# Fitting a nanobody to a helical face of an anti-sigma factor

How do you cover a greasy patch without stranding the charges around it? That is the problem posed by this anti-sigma factor from Gordonia, whose sequence here may be a single domain. Its helices put leucine, valine and tyrosine beside aspartate and arginine, and a charge that loses its water needs a new partner.

All structures and binding changes here are a computer's predictions, not laboratory observations.

The target: MAERVSLVRHAIGDVLDDTAVPETSAVDLLLALDAMCSVIIQCSDESRPLTCQCTVGDTHARLRVTGHLVGDVELRRRGYAWRLLDSAVDGLTVASHDDGSVQLSGHKAHRSAD

The starting nanobody: QVQLVESGGGLVQPRGSLRLSCAASGFTINDYFVSWYRQAPGKEREMVSTILGSRGLKNYSDSVKGRFTISRDNAKNTVYLHMNSLKPEDTAVYYCNALHGGQTPWGQGTQVTVSS

Numbering runs sequentially along each chain, without an antibody scheme. Each trial mutates the template, meaning the best binder so far, and its mutations are dropped unless the variant takes over that role.

## Around the target's Arg9 and Tyr80

Problem: Does Y32V/L52V gain or lose affinity for the target?

Solution: It loses predicted affinity. In the template, binder Leu52 rests against target Arg9, while binder Tyr32 grazes the same helix. Two shorter valines may cover it less well, but the variant has no reliable pose to inspect.

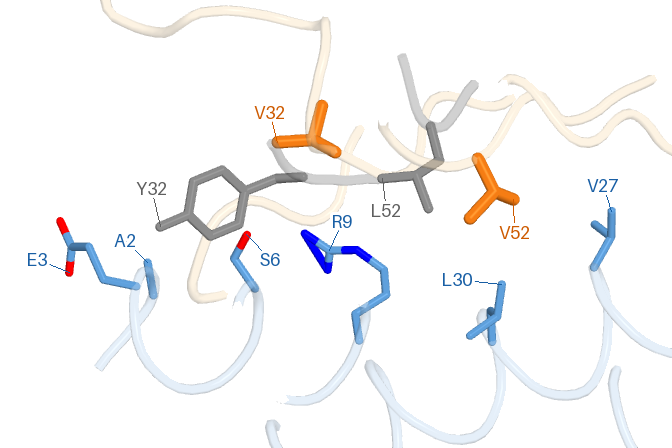
L52V and Y32V near target Ser6, Arg9 and Leu30, with old side chains gray, new ones orange and target residues blue. Dashes in these pictures mark polar contacts in a single prediction; only those that persist from model to model count as bonds in the text.

Problem: Does Y32L/Q103Y bind more tightly than the template?

Solution: No, modelled binding is about the same, so the template stays. Binder Tyr103 keeps glutamine's contact with target Tyr80 and adds Ala81, while binder position 32 remains peripheral. Binder Asp31 gains a hydrogen bond to target Ser6 and a salt bridge to Arg9. The contacts don't explain why these additions bring no benefit.

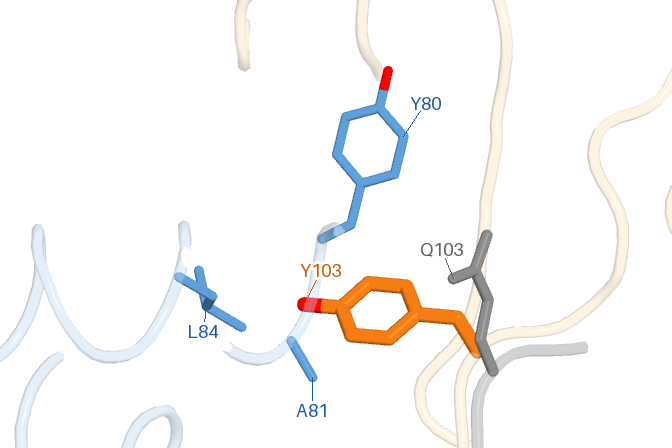
Q103Y beside target Tyr80, Ala81 and Leu84.

## CDR3 and the patch between helices

Problem: Would you expect L99A/T104I to help the binder engage?

Solution: No, it is predicted to hinder engagement severely. Binder Leu99 lies against target Asp34, Ala35 and Leu84, whereas binder Thr104 has no consistent partner. No dependable pose emerges, but alanine plausibly leaves a hollow where leucine sat.

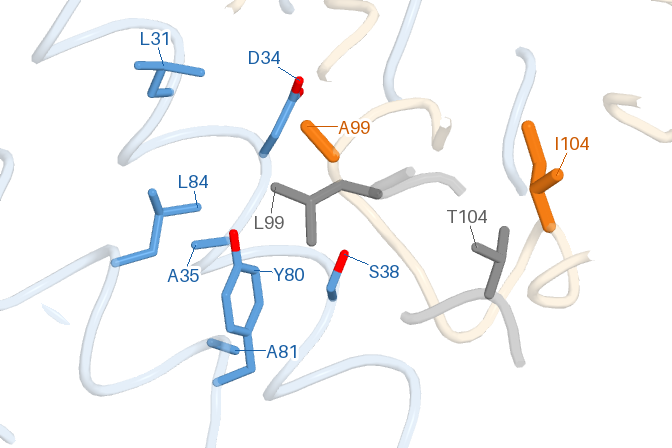
L99A and T104I with target Asp34, Ala35, Tyr80 and Leu84.

Problem: Does affinity rise or fall with L99F/T104S?

Solution: Predicted affinity rises sharply, and this becomes the template. Binder Phe99 keeps leucine's partners and also reaches target Leu31, Tyr80 and Ala81, while binder Ser104 settles against that same tyrosine. CDR2 gains contacts with target Glu23, Thr24 and Leu30, though binder Met47 and His100 lose packing. The broad ring probably fills this largely nonpolar patch better, but serine's share cannot be separated out.

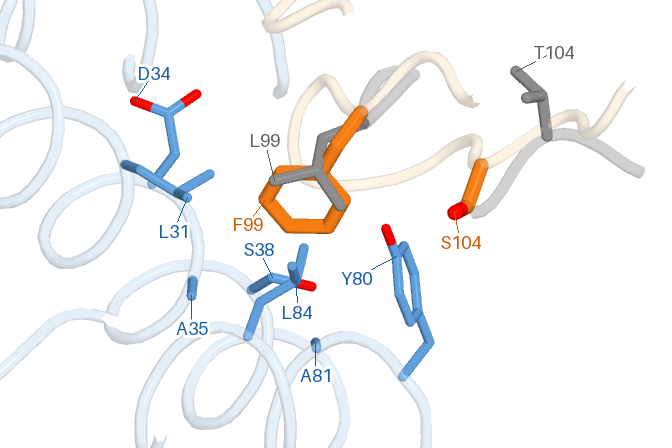
L99F and T104S near target Leu31, Tyr80 and Leu84, with the old binder laid onto the new pose.

## From the target's Glu23 to Ser38

Problem: Is F33L/N59Q a tighter binder than the template?

Solution: No, computed binding is far weaker, with no trustworthy pose. Binder Phe33 spans target Arg9, Val27, Leu30, Leu31 and Asp34. Binder Asn59 touches target Thr24 and Val27 and hydrogen-bonds to Asp28. Leucine may cover too little, or the longer glutamine may overshoot its partner.

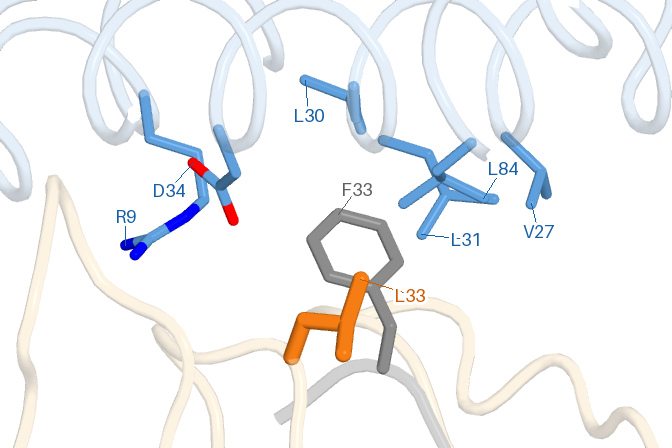
F33L among target Arg9, Val27, Leu30, Leu31 and Asp34.

Problem: Should K58V/N97R help engagement?

Solution: No, it is expected to hurt badly, and the binder's placement becomes uncertain. Binder Lys58 bonds to target Glu23 through its backbone, which valine could in principle also do. Binder Asn97 sits against target Tyr80 and hydrogen-bonds to it, so a bulky arginine may crowd that spot. Either mutation could be responsible.

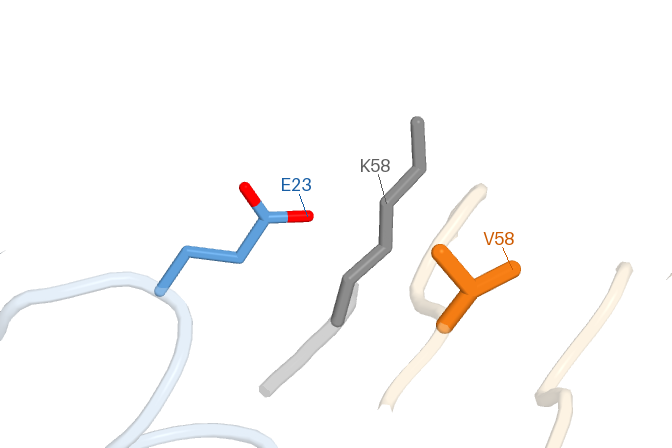
K58V beside target Glu23.

Problem: Does L52A/F99I gain affinity or lose it?

Solution: It loses a great deal of predicted affinity and finds no convincing pose. Binder Leu52 covers target Arg9 and Leu30, and binder Phe99 bridges the helices carrying target Ala35 and Leu84. Both replacements are nonpolar but smaller, suggesting that greasiness needs reach and shape to be useful.

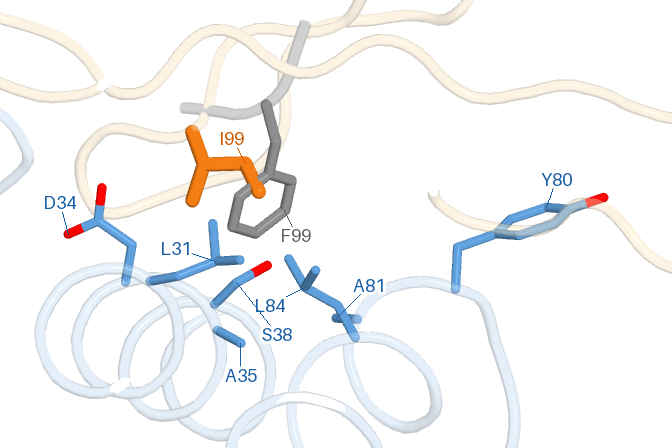
F99I facing target Leu31, Ala35, Tyr80 and Leu84.

Problem: Does F99Y/H100Y hold the target more tightly?

Solution: No, far less tightly in the prediction. Binder Tyr99 hydrogen-bonds to target Ser38 but gives up Ala35 and Ala81. Binder Tyr100 makes packing contacts and hydrogen bonds along the target's first helix, which histidine only brushed, and binder Phe33 loses target Val27. The new bonds may not repay the disturbed packing and the cost of stripping water from hydroxyls.

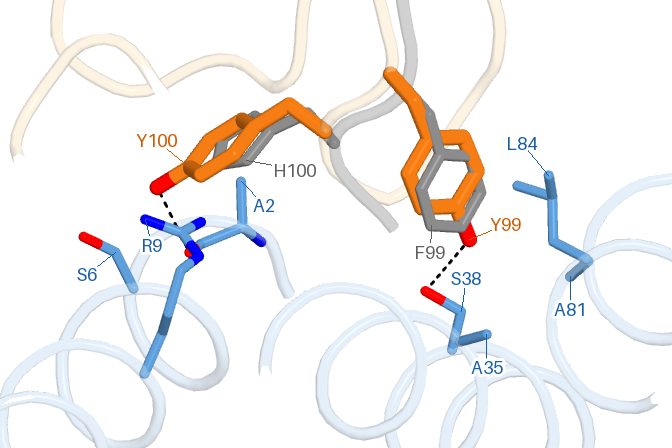
F99Y and H100Y with target Ala2, Ser6, Ala35 and Ser38.

## Along the target's N-terminal helix

Problem: Would D31S/H100G help the binder engage?

Solution: No, modelled engagement is much poorer, with no settled pose. Binder Asp31 makes a backbone hydrogen bond to target Arg9, and binder His100 skims the surface nearby. Serine removes a negative charge beside that arginine, while glycine may make CDR3 too floppy.

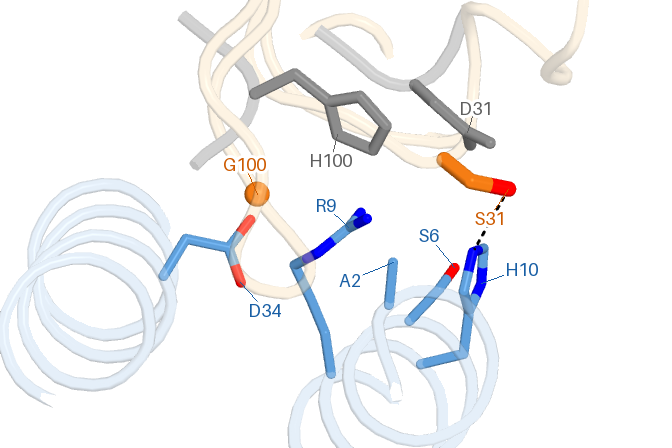
D31S and H100G near target Ala2, Ser6 and Arg9.

Problem: Which way does H100N/G102L move affinity?

Solution: Predicted affinity rises, and both mutations join the template. Binder Gly102 had no regular partner, but leucine reaches target Met1, Ala2 and Ile41. Binder Asn100 touches only lightly, as histidine did. Binder Asp31 gains a hydrogen bond to target Ser6, while binder Leu52 lets go of target Leu30. The added nonpolar contact is an appealing explanation, though asparagine may contribute.

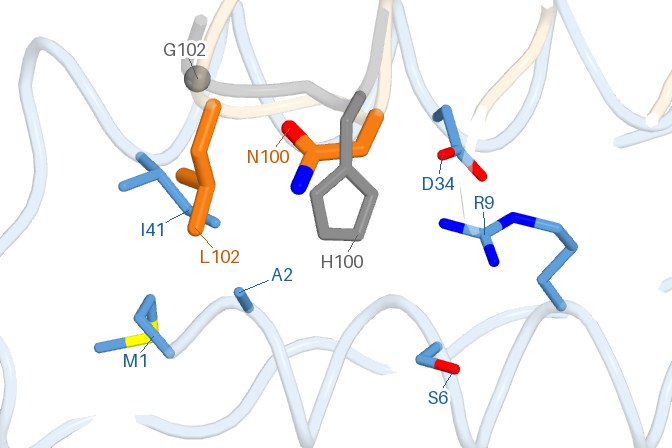
H100N and G102L with target Met1, Ala2, Arg9 and Ile41.

Problem: Does F33Y/N100H bind more tightly than this template?

Solution: No, it is predicted to bind much more weakly and cannot be placed reliably. Tyrosine brings a hydroxyl to where binder Phe33 meets target Val27, Leu30 and Leu31, perhaps without room or a partner for it. Restoring histidine at the lightly touching binder position 100 may carry its own cost.

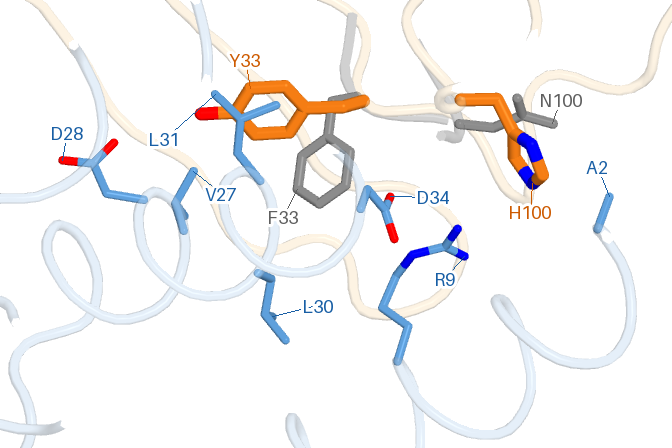
F33Y and N100H near target Arg9, Val27, Leu31 and Asp34.

Problem: Would you expect N100H/Q103L to improve engagement?

Solution: No, computed engagement drops steeply. Binder His100 gains a hydrogen bond to target Arg9, and binder position 103 has no lasting contact before or after. Binder Leu52 regains target Leu30, but binder Leu102 loses target Ala2. These small shifts hardly explain so large a drop.

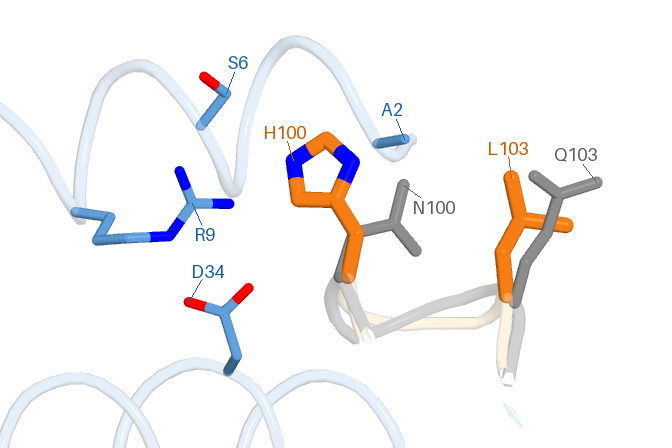
N100H and Q103L with target Ala2, Ser6, Arg9 and Asp34.

Problem: Does D31T/T50M gain or lose affinity?

Solution: It suffers a large predicted loss, leaving the pose unresolved. Binder Asp31 hydrogen-bonds to target Ser6 and forms a salt bridge with Arg9, a charge pairing that threonine cannot supply. Binder Thr50 just reaches target Val27, and methionine may be too long for that space.

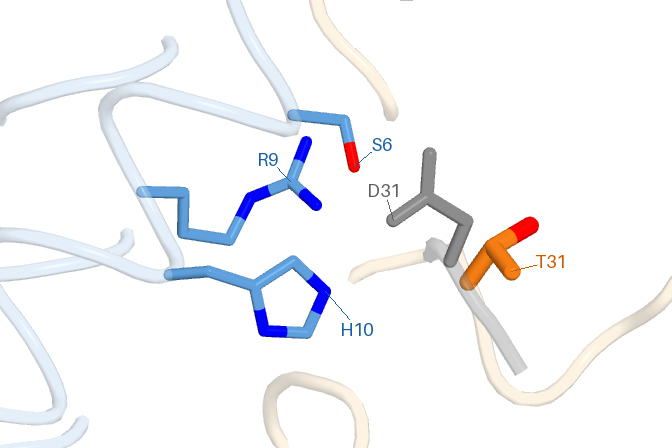
D31T near target Ser6, Arg9 and His10, with the variant laid onto the template's pose.

Problem: Does D31E/N100T tighten binding?

Solution: No, modelled binding is far looser, with no clear pose. Glutamate keeps the charge of binder Asp31, but its extra carbon may misalign it with target Ser6 and Arg9. Alternatively, branched threonine at binder position 100 may distort the loop.

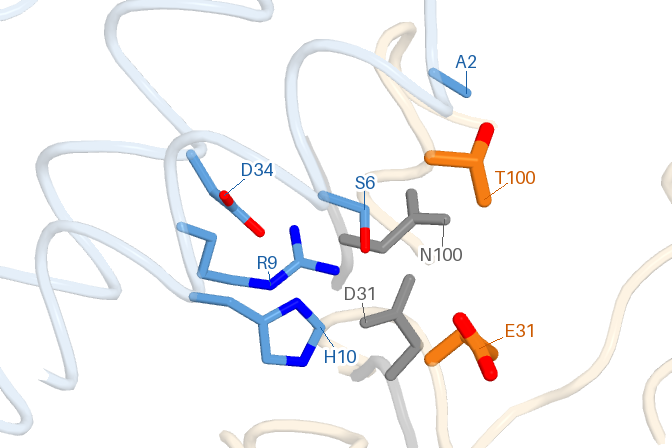
D31E and N100T beside target Ser6, Arg9 and Asp34.

## CDR2 and the flanks of CDR3

Problem: Is N59I/N97S likely to help engagement?

Solution: No, it is predicted to be a major hindrance, and no firm pose results. Binder Asn59 and Asn97 hydrogen-bond to target Asp28 and Tyr80, respectively. Isoleucine's side chain cannot make such a bond, and serine may fall short of its partner.

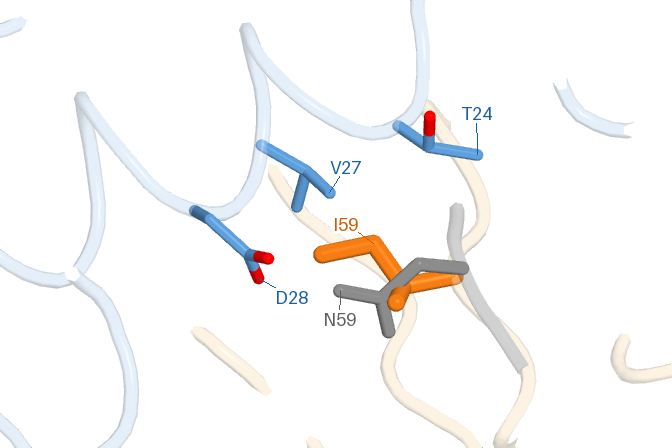
N59I near target Thr24, Val27 and Asp28, with the variant overlaid on the template's pose.

Problem: Does G53V/Q103R raise or lower affinity?

Solution: It raises predicted affinity and becomes the template. Neither position holds a steady contact with the target, before or after. Binder Leu52 recovers target Leu30, while binder Arg55 loses a hydrogen bond to the backbone of target His10. The contacts leave the gain unexplained, though a stiffer CDR2 or long-range attraction to the acidic target might contribute.

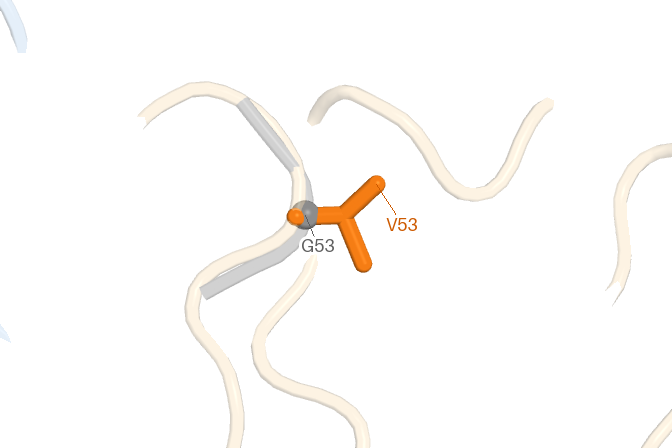
G53V, with no target residue near enough to draw.

## Across the target's Leu31 and Asp34

Problem: Does F33G/G101S bind more tightly than the template?

Solution: No, expected binding is far weaker, and the pose is uncertain. Glycine removes the whole ring that binder Phe33 lays across target Leu30, Leu31 and their neighbours. Binder Gly101 bonds through its backbone to target Ser38, an arrangement that an added side chain could upset.

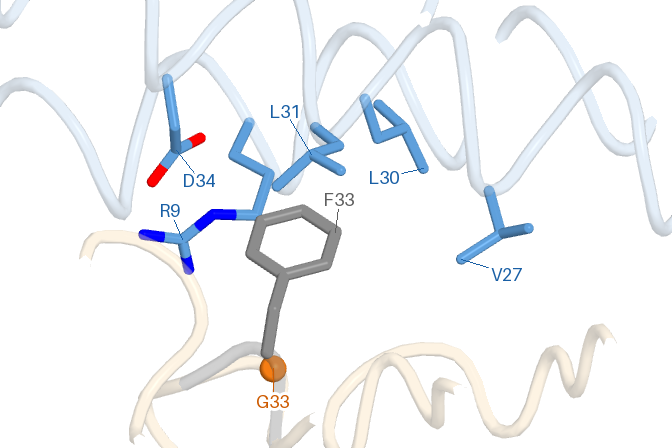
F33G facing target Val27, Leu30 and Leu31, with the variant placed on the template's pose.

Problem: Would F99L/N100L help the binder engage?

Solution: No, predicted engagement suffers greatly. The pose shifts, putting binder Leu99 against target Ala2, Val5 and Asp34, while binder Leu100 takes over part of phenylalanine's patch. The binder's framework picks up target Arg83, but binder Tyr37 loses its hydrogen bond to target Tyr80 and binder Phe33 leaves target Asp34. The rearrangement seems a poor substitute for the ring's fit.

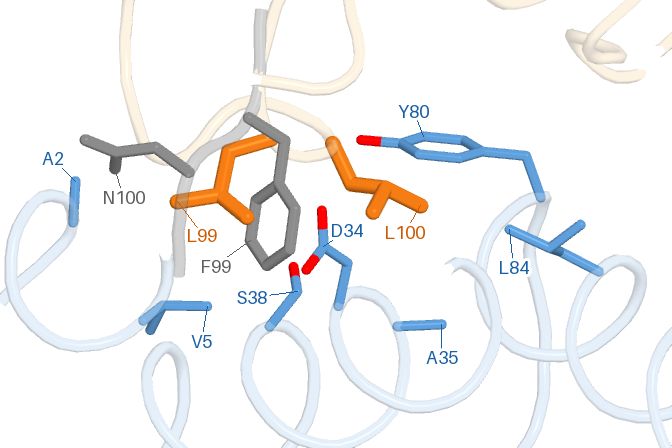
F99L and N100L near target Val5, Asp34 and Tyr80, with the old binder laid onto the new pose.

Problem: Does G56Y/F99D gain or lose affinity?

Solution: Computed affinity falls heavily, with no credible pose. Aspartate puts a charge where binder Phe99 meets target Leu31, Ala35 and Leu84, and target Asp34 probably repels it. Binder Gly56 only grazes target Glu23, but tyrosine there could strain CDR2.

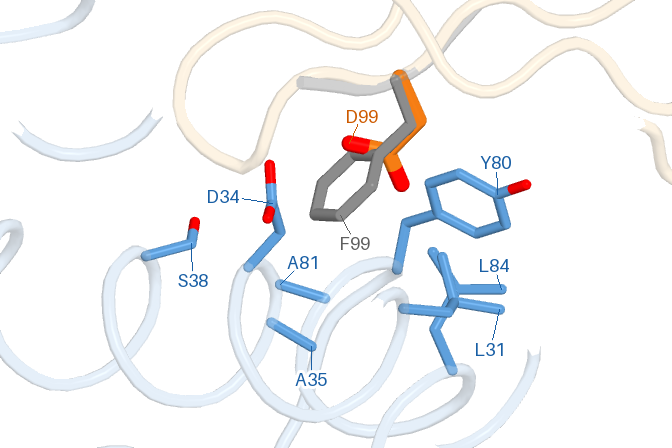
F99D near target Leu31, Asp34 and Leu84, with the variant overlaid on the template's pose.

## The whole interface

The best design carries G53V/L99F/H100N/G102L/Q103R/T104S. It is predicted to bind far better than the starting nanobody, through a confidently modelled interface.

Its sequence: QVQLVESGGGLVQPRGSLRLSCAASGFTINDYFVSWYRQAPGKEREMVSTILVSRGLKNYSDSVKGRFTISRDNAKNTVYLHMNSLKPEDTAVYYCNAFNGLRSPWGQGTQVTVSS

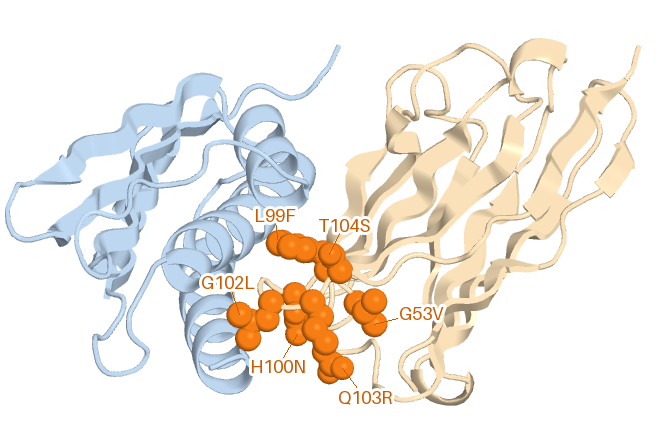
The final complex, with the target pale blue, the binder pale orange and side chains that differ from the start as orange spheres.

What does this target want? Mutations came in pairs, so preferences at single positions remain inferences. The predictions favor a core of two binder phenylalanines: Phe33 over target Val27, Leu30 and Leu31, and Phe99 between target Ala35, Tyr80 and Leu84. A nonpolar side chain such as binder Leu102 extends the coverage to target Met1 and Ile41.

Around that core, they favor polar groups of matching length and charge. Binder Asp31 pairs with target Ser6 and Arg9, binder Asn59 with target Asp28, and binder Asn97 with target Tyr80. Binder Tyr37, Ser104 and Trp106 also surround that tyrosine, while binder Arg55, never mutated here, bridges to target Asp14 and Asp17. Binder Val53, Asn100 and Arg103 belong to favored pairs despite making little or no contact.

The predictions argue against shrinking either phenylalanine or making it polar, trimming binder Leu52, and replacing the short polar side chains at binder positions 31, 59 and 97. They also favor keeping close nonpolar packing over trading it for extra hydrogen bonds.